The starting design is a nanobody of 118 residues that sits against the strands and neighbouring loops of its target, a MoaD family protein from Caldisericota. All structures and binding effects described here are predicted by computation, not measured.

Target sequence: MAHVKIKMYATIREKFKEGEVEIDAETVIDAIKKMVEKYPILRDEVLNENGSLKNDYIYLLNGRNVEFLEKGNTPLKDGDKISIFPPVAGG

Starting design: QVQLVESGGGLVQPGGSLRLSCAASGFTLDNHYVNWYRQVPGQGLEWVTSIDDDGDTFYADSVKGRFTVSRDNPKSTVSLQMNSLKPEDTGVYYCMAIDVYNPRDQHWGQGTQVTVSS

This is the structural model for those sequences.
């Protein structure tokens, strides 16, 4: 278990004004799922229907795109920060 | 014209210090994640450190305690203070900026050489 922050950007913040939460988790996907469990309004904003990461989103771990790590299975350490970016319109 | 330009590289002895700068022109960095990477000879790019748009900082284990990243948003610059330099820190250092409003739009600098040798 690592104590981490999750910061959400752009249109996600329109639904969740705090925009940032603290979660104890083991992996990137575990952290996002636990956040959704605590704040169900976020489920469709940050995950696919099947609970996986959205392919057209960017998920950063400490500024590194998780696509170049182990994706959702990327392990976490205390003090890590996950950033979630939805796609931009038209782009 | 949108540019990132690194500066401050050079030749330094082991145990020495250097301060790198990453300057944006044509845009501001206040809405950007800024990452530092290095290209070590014979290897791919290695992540070194990041500073996000909130000013939170993150470091690779190999540099933690020796390197400090900071930002100056009014001047559109990010600085990397490198202390206690080792030969294994030798490489080309690149800054890269991610726009939090358009995160697929990544700006890369041209790089600055850091050489740590006797």
């Amino acid at each position: 278990m690592a104590h981490v922050k999750i910061k959400m950007y752009a249109t996600i913040r329109e639904k969740f004004k705090e925009g940032e939460v603290e979660i104890d988790a083991e992996t990137v996907i575990d952290a996002i799922k636990k956040m959704v469990e605590k704040y169900p309004i976020l489920r469709d904003e940050v995950l696919n229907e099947n609970g996986s990461l959205k392919n057209d989103y960017i998920y950063l771990l400490n500024g590194r795109n998780v696509e170049f790590l182990e994706k959702g299975n990327t392990p976490l350490k205390d003090g890590d920060k996950i950033s979630i970016f939805p796609p931009v319109a038209g782009g | 014209q949108v540019q990132l330009v690194e500066s401050g590289g050079g030749l330094v002895q082991p145990g020495g210090s250097l301060r790198l700068s990453c300057a944006a022109s044509g845009f501001t960095l206040d809405n950007h994640y800024v990452n530092w990477y290095r290209q070590v000879p014979g290897q791919g790019l290695e992540w070194v450190t990041s500073i996000d748009d909130d000013g939170d900082t993150f470091y690779a284990d190999s540099v933690k305690g020796r390197f400090t990243v900071s930002r100056d948003n009014p001047k559109s610059t990010v600085s990397l203070q490198m202390n206690s330099l080792k030969p294994e820190d030798t490489g080309v250092y690149y800054c890269m900026a991610i726009d939090v409003y358009n995160p697929r739009d990544q700006h890369w600098g041209q790089g600055t050489q850091v050489t740590v040798s006797s």

Residues are numbered sequentially along each chain, not by an antibody scheme. In the binder's CDR2 loop, D52, D53, D54 and D56 form salt bridges around target K7 and K81, while F58 rests against target N62 and K81. From CDR1, Y33 lies on target L60 and G63 and hydrogen-bonds to S83. Binder N35 and S50 hold the backbone of the target's N62–G63 loop, with framework W47 alongside. From CDR3, V100, P103 and R104 cover a largely nonpolar patch formed by target Y9, I58 and F85.

## Step 1: Positions 54 and 103

D54→V + P103→T is expected to reduce affinity sharply. In the starting design, D54 pairs with target K7 and K81, and the P103 ring lies against target I58 and F85. The variant cannot be placed reliably, so its contacts are unknown, and either the lost charge or the lost ring could be responsible. The starting design remains the running best.

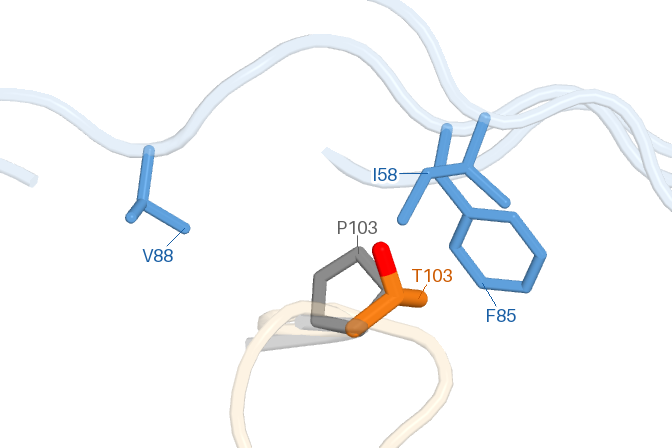
P103→T is overlaid on the earlier pose, with the old side chain in gray, the new one in orange and target I58, F85 and V88 in blue. Only one of the repeated predictions is pictured each time, with dashes for its possible hydrogen bonds; the discussion ignores those that don't recur across predictions.

## Step 2: Positions 105 and 106

With D105→L + Q106→E, predicted binding is improved. Neither CDR3 position keeps a steady contact with the target before or after, so the contacts do not explain the gain. An indirect effect on the loop's shape is possible. Both changes enter the running best.

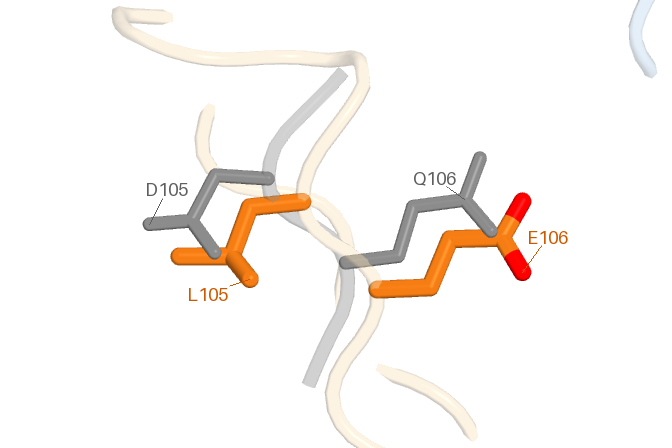
D105→L + Q106→E is shown with no target residue near enough to draw.

## Step 3: Positions 50 and 53

S50→P + D53→R greatly reduces predicted binding and is not kept. S50 hydrogen-bonds to the backbone of target N62, while D53 engages target K7 and Y9. No dependable placement emerges for the variant. Proline lacks serine's hydroxyl and arginine would bring positive charge toward a lysine, so either could do harm.

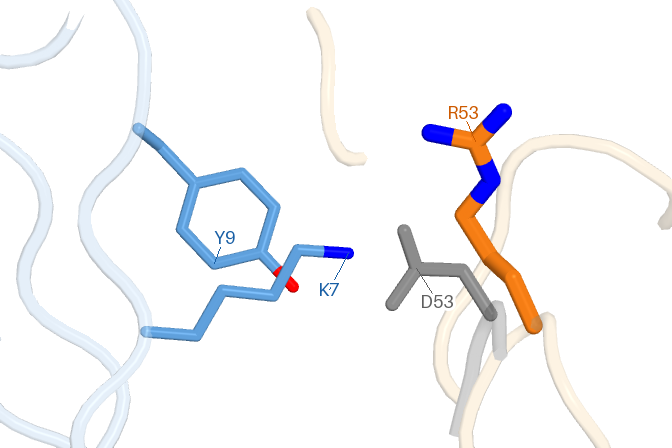
D53→R is overlaid on the earlier pose beside target K7 and Y9.

## Step 4: Positions 52 and 56

For D52→N + D56→N, a large loss of affinity is expected. Both binder aspartates form salt bridges with target K81, and without them the binder's position is uncertain. Asparagine keeps nearly the same shape but is neutral, which suggests that charge itself matters here. The aspartates stay.

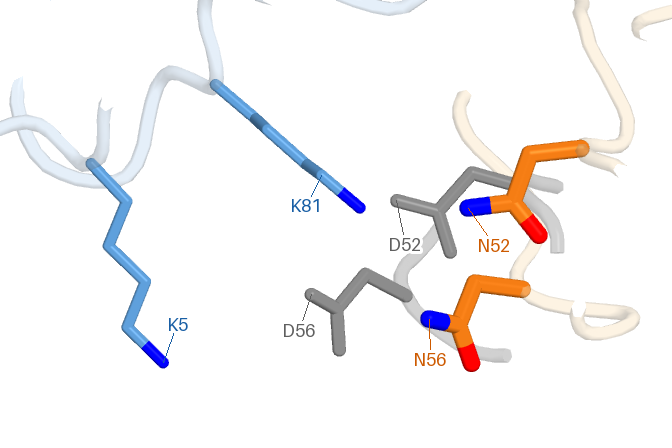
D52→N + D56→N appears with target K5 and K81.

## Step 5: Position 56

D56→Q alone strongly reduces predicted binding. The salt bridge to target K81 gives way to glancing contact with K5 and K81. A longer, neutral amide is apparently a poor substitute for this carboxylate, even with other aspartates nearby. The running best keeps D56.

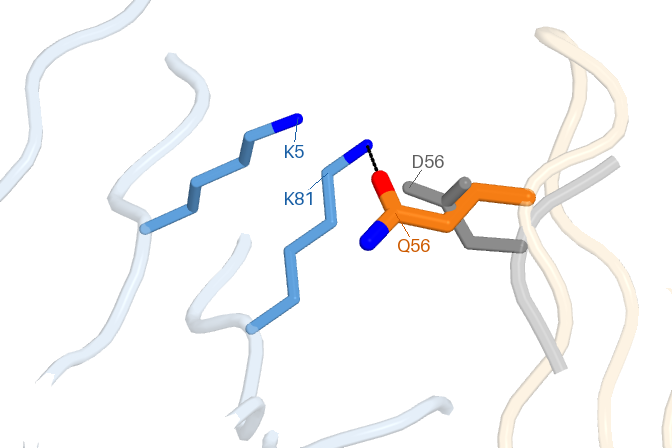
D56→Q is shown beside target K5 and K81.

## Step 6: Positions 54 and 58

Predicted binding falls steeply with D54→Y + F58→R, and the pair is discarded. The changes remove an acid that pairs with target K7 and K81 and a ring that rests on target N62 and K81. The new contacts cannot be assigned, but a less negative CDR2 plausibly suits these lysines badly.

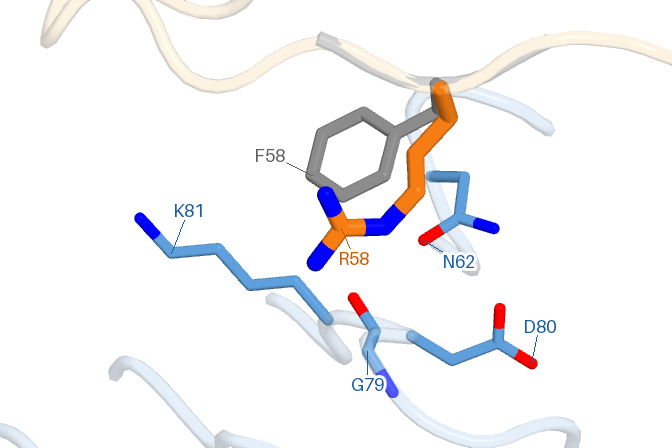
F58→R is overlaid on the earlier pose near target N62, G79, D80 and K81.

## Step 7: Positions 54 and 102

D54→I + N102→Y is expected to reduce affinity greatly. I54 only grazes target K7 and R13, giving up the salt bridges, while Y102 turns a marginal contact with target V88 into real packing. The binder shifts: its D52 reaches target K7 and Y9, but its Y33 and N35 lose their hold on target G63. The gains seem not to repay the losses, and neither change is kept.

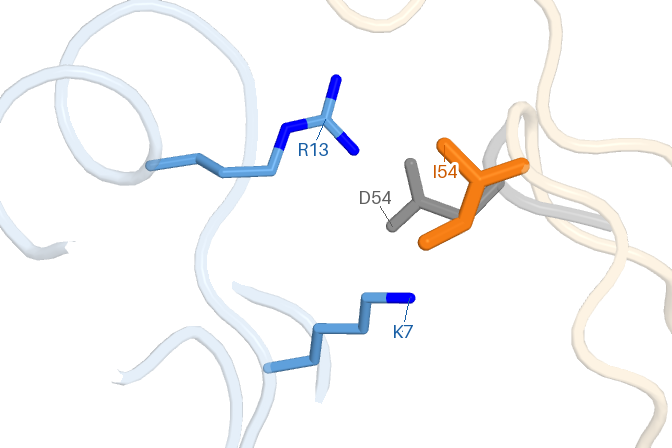
D54→I is shown near target K7 and R13, with the old binder overlaid on the new pose.

## Step 8: Positions 54 and 98

With D54→T + I98→F, predicted binding is reduced. In CDR3, F98 settles against target L60 and F85, where isoleucine made little contact, but T54 merely brushes target K7. Hydrogen bonds from binder Y33, N35 and S50 also disappear. Added nonpolar contact apparently fails to offset the polar losses, and the running best stands.

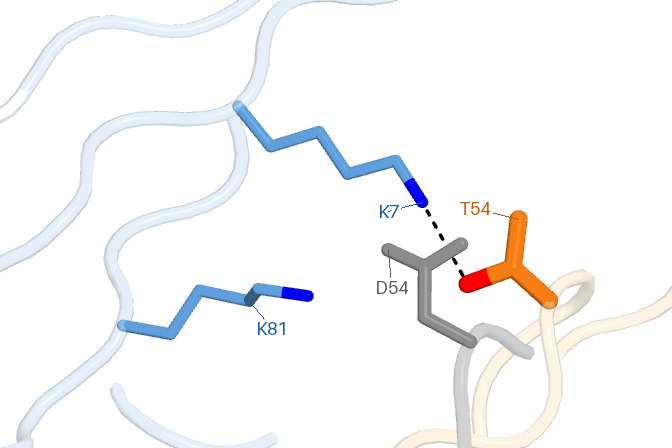
D54→T appears beside target K7 and K81.

## Step 9: Positions 54 and 104

D54→S + R104→N brings a large drop in predicted binding and is set aside. Serine cannot form the salt bridges of D54, and asparagine may be too short to copy R104, which lies on target I58 and hydrogen-bonds to the backbone of target D56. The variant has no trustworthy placement, and the two effects cannot be separated.

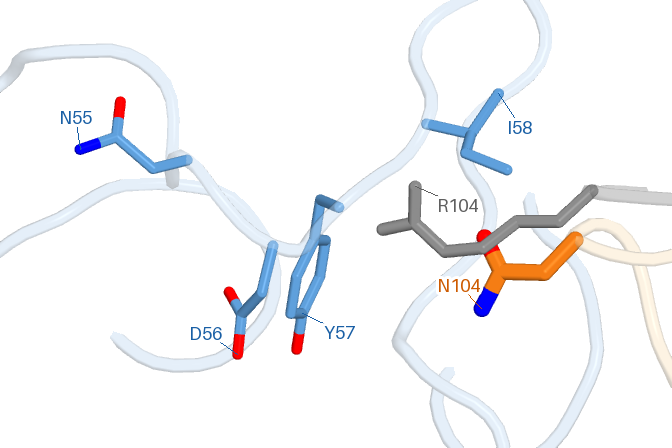
R104→N is shown with target N55, D56, Y57 and I58.

## Step 10: Positions 58 and 101

F58→W + Y101→A is expected to enhance affinity. W58 keeps the packing against target N62 and K81 and adds hydrogen bonds to N62 and the backbone of G79. Unlike phenylalanine, tryptophan offers a ring NH as well as a broad face. Binder position 101 only skims target V88 in either form, so the contacts point to W58, although its effect is not isolated. Both changes are carried forward.

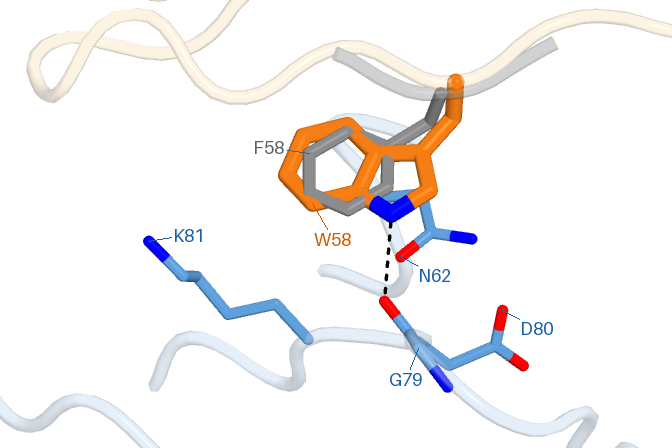
F58→W appears among target N62, G79, D80 and K81.

## Step 11: Position 54

D54→G reduces predicted binding. The salt bridges to target K7 and K81 vanish, and glycine makes no lasting contact. This single change supports the inference that the carboxylate contributes directly, though extra loop flexibility may also count. D54 is retained.

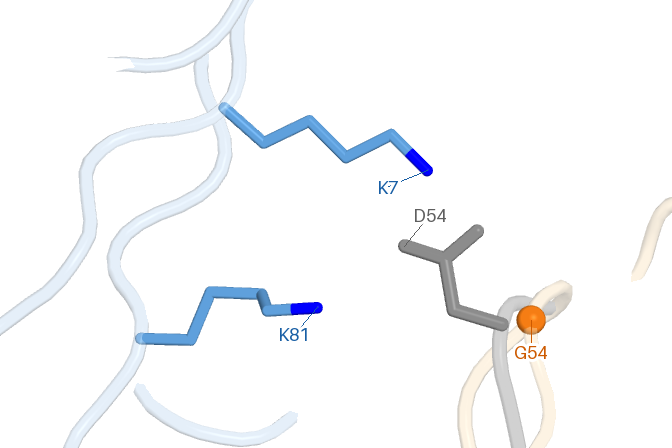
D54→G is shown near target K7 and K81.

## Step 12: Positions 52 and 53

Under D52→N + D53→R, expected affinity is much lower. D52 pairs with target K81, and D53 with target K7 while also contacting Y9. The variant finds no well-defined position, probably because neutralizing one acid and reversing its neighbour's charge spoils the match to the lysines. Neither change is adopted.

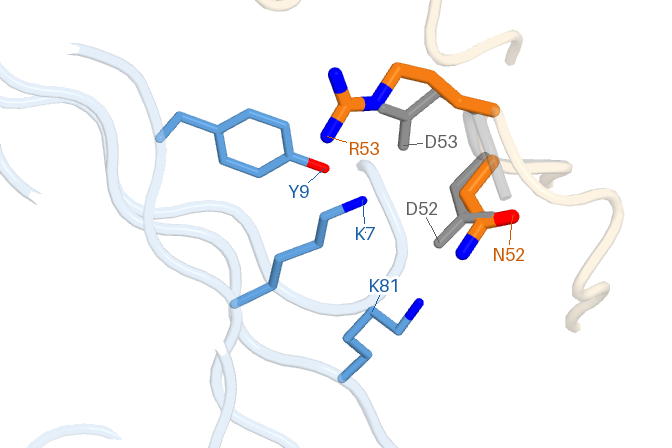
D52→N + D53→R is overlaid on the earlier pose with target K7, Y9 and K81.

## Step 13: Positions 33 and 98

Y33→F + I98→M is expected to reduce affinity. In the running best, Y33 hydrogen-bonds to target Y9 and S83. F33 instead lies against target Y9, L60, S83 and F85, while M98 makes only faint contact. The binder shifts, and its N35 and S50 lose their bonds to the target backbone. This step cannot show which change is responsible, and the pair is dropped.

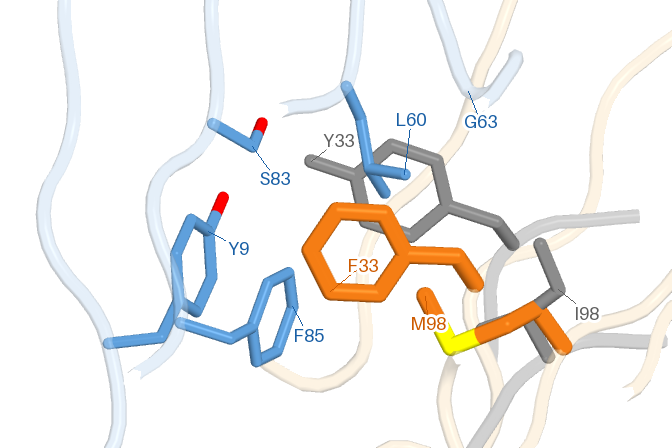
Y33→F + I98→M appears with target Y9, L60, G63, S83 and F85.

## Step 14: Position 33

With Y33→S, predicted binding is reduced. Serine scarcely reaches target G63, losing both the ring's packing on target L60 and the hydrogen bonds to Y9 and S83. It seems too short to fill this site, so the running best is unaltered.

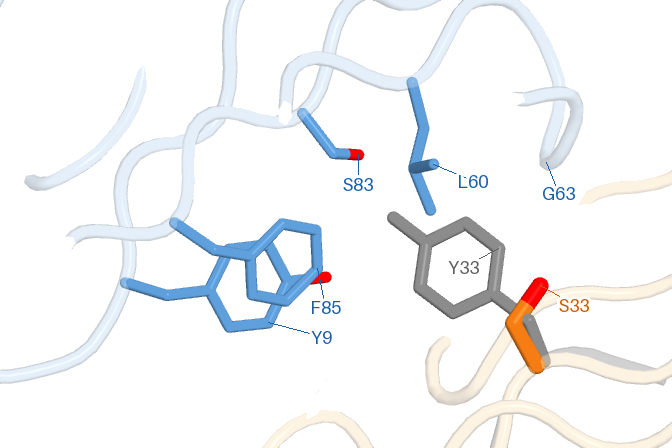
Y33→S is shown with target Y9, L60, G63, S83 and F85.

## Step 15: Positions 33 and 53

Y33→Q + D53→T leaves predicted binding essentially unchanged. Q33 touches the target only lightly, and T53 gives up the contacts with target K7 and Y9. Binder N35 and S50 lose their backbone bonds, while binder Y37 and W47 find new contacts around target N62 and R64. These may compensate, but the contacts do not fully explain the result. The running best is not replaced.

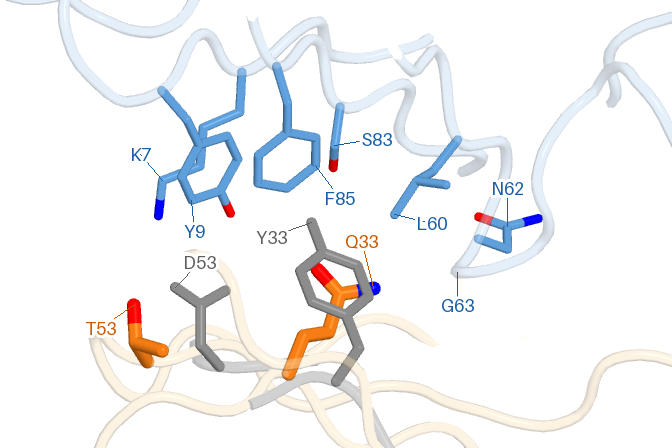
Y33→Q + D53→T appears with target residues including K7, Y9, L60 and S83.

## Step 16: Positions 58 and 102

W58→Y + N102→M sharply reduces predicted binding and is not kept. Y58 still rests on target N62 and K81 but lacks tryptophan's hydrogen bonds to N62 and G79. Binder position 102 remains at the fringe of target V88. The missing bonds may contribute, though they do not readily account for so large a loss.

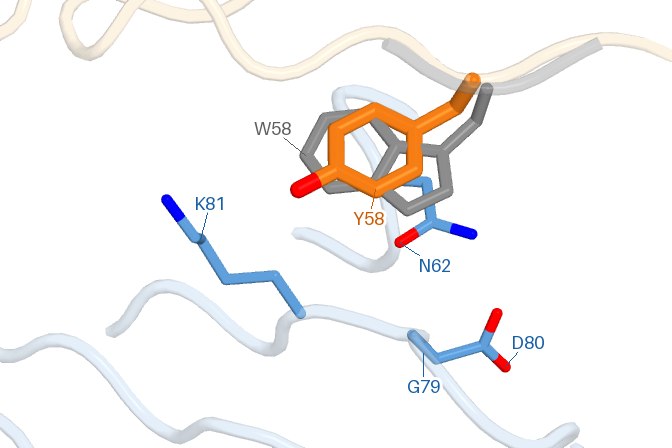
W58→Y is shown with target N62, G79, D80 and K81.

## Step 17: Positions 58 and 102

A large reduction in affinity is expected from W58→S + N102→D. S58 retains only a trace of contact with target K81, and D102 hardly meets target V88. Binder D52 gains contacts with target K7 and Y9, but binder N35 and S50 lose their backbone bonds. Removal of the large ring is a likely contributor, and both changes are discarded.

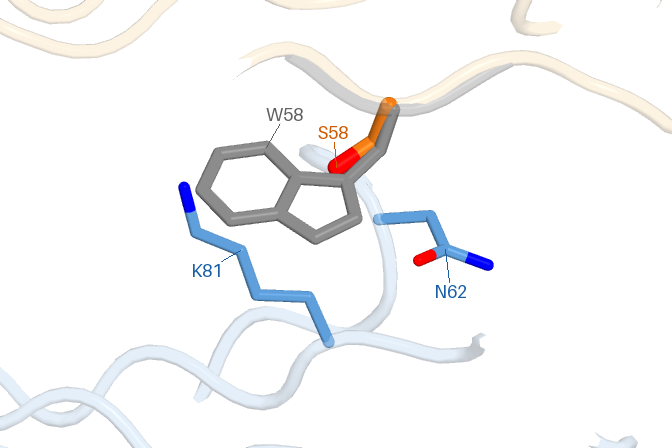
W58→S appears near target N62 and K81, with the old binder overlaid on the new pose.

## Step 18: Position 33

Y33→F on its own improves predicted binding and joins the running best. The hydroxyl's hydrogen bonds go, but the ring keeps target L60 and G63 and now also packs against Y9, S83 and F85. Broader packing appears to be worth more here than those bonds. By comparison, the loss in step 13 probably comes from I98→M or from the combination.

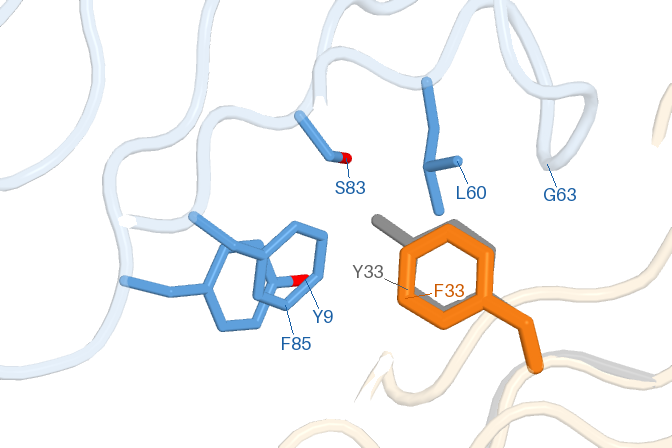
Y33→F is shown among target Y9, L60, G63, S83 and F85.

## Step 19: Positions 54 and 58

With D54→W + W58→I, predicted binding is greatly reduced. The pair removes the charge facing target K7 and K81 together with the ring that engages target N62, G79 and K81. Either loss could matter, and the variant's placement is too uncertain to say more. The running best stands.

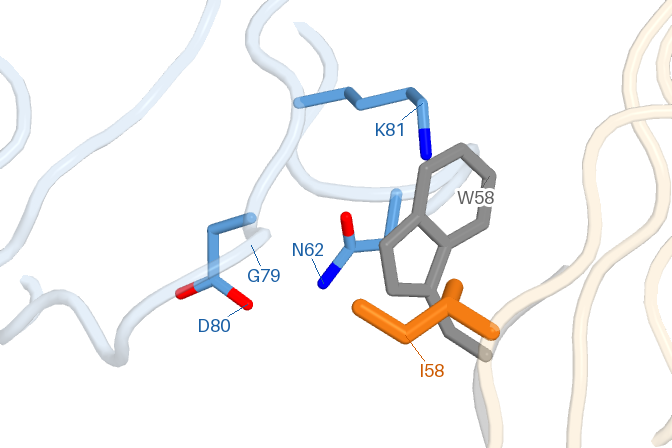
W58→I appears with target N62, G79, D80 and K81.

## The final design and what the target favors

The best design overall carries Y33→F + F58→W + Y101→A + D105→L + Q106→E. Its predicted binding is greatly improved over the start, and its interface is modelled with confidence.

Final design: QVQLVESGGGLVQPGGSLRLSCAASGFTLDNHFVNWYRQVPGQGLEWVTSIDDDGDTWYADSVKGRFTVSRDNPKSTVSLQMNSLKPEDTGVYYCMAIDVANPRLEHWGQGTQVTVSS

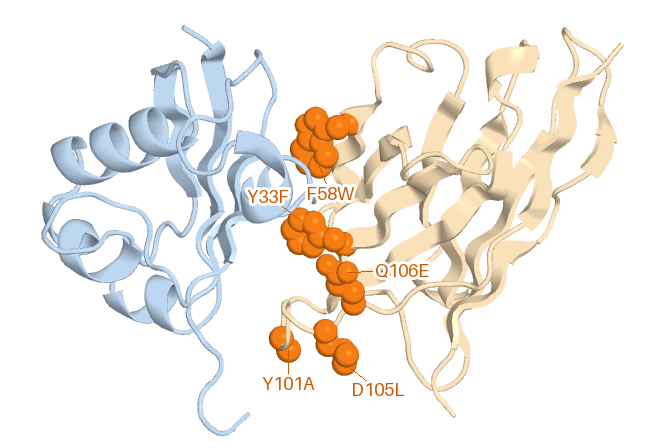
The whole final complex shows the target in pale blue and the binder in pale orange, with side chains that differ from the start as orange spheres.

The predictions favor an acidic CDR2 facing target K7 and K81. Single changes support aspartate at binder positions 54 and 56, while the case for D52 rests on paired changes. D53 can give way to threonine in one combination, but both variants with arginine there fare badly.

Beside this charged patch, the predictions favor two aromatic side chains: phenylalanine at binder position 33, against target Y9, L60 and F85, and tryptophan at 58, combining packing with hydrogen bonds near target N62 and G79. The best design also keeps its small polar N35 and S50 on the target backbone, W47 on target R64, D61 paired with target K77, and V100, P103 and R104 over the nonpolar patch. Its L105 and E106 are favored as a pair, for reasons the contacts leave open.

The changes to avoid, by these predictions, are those that strip negative charge from binder positions 54 and 56, bring positive charge toward the target's lysines, or shrink either aromatic side chain to a small one.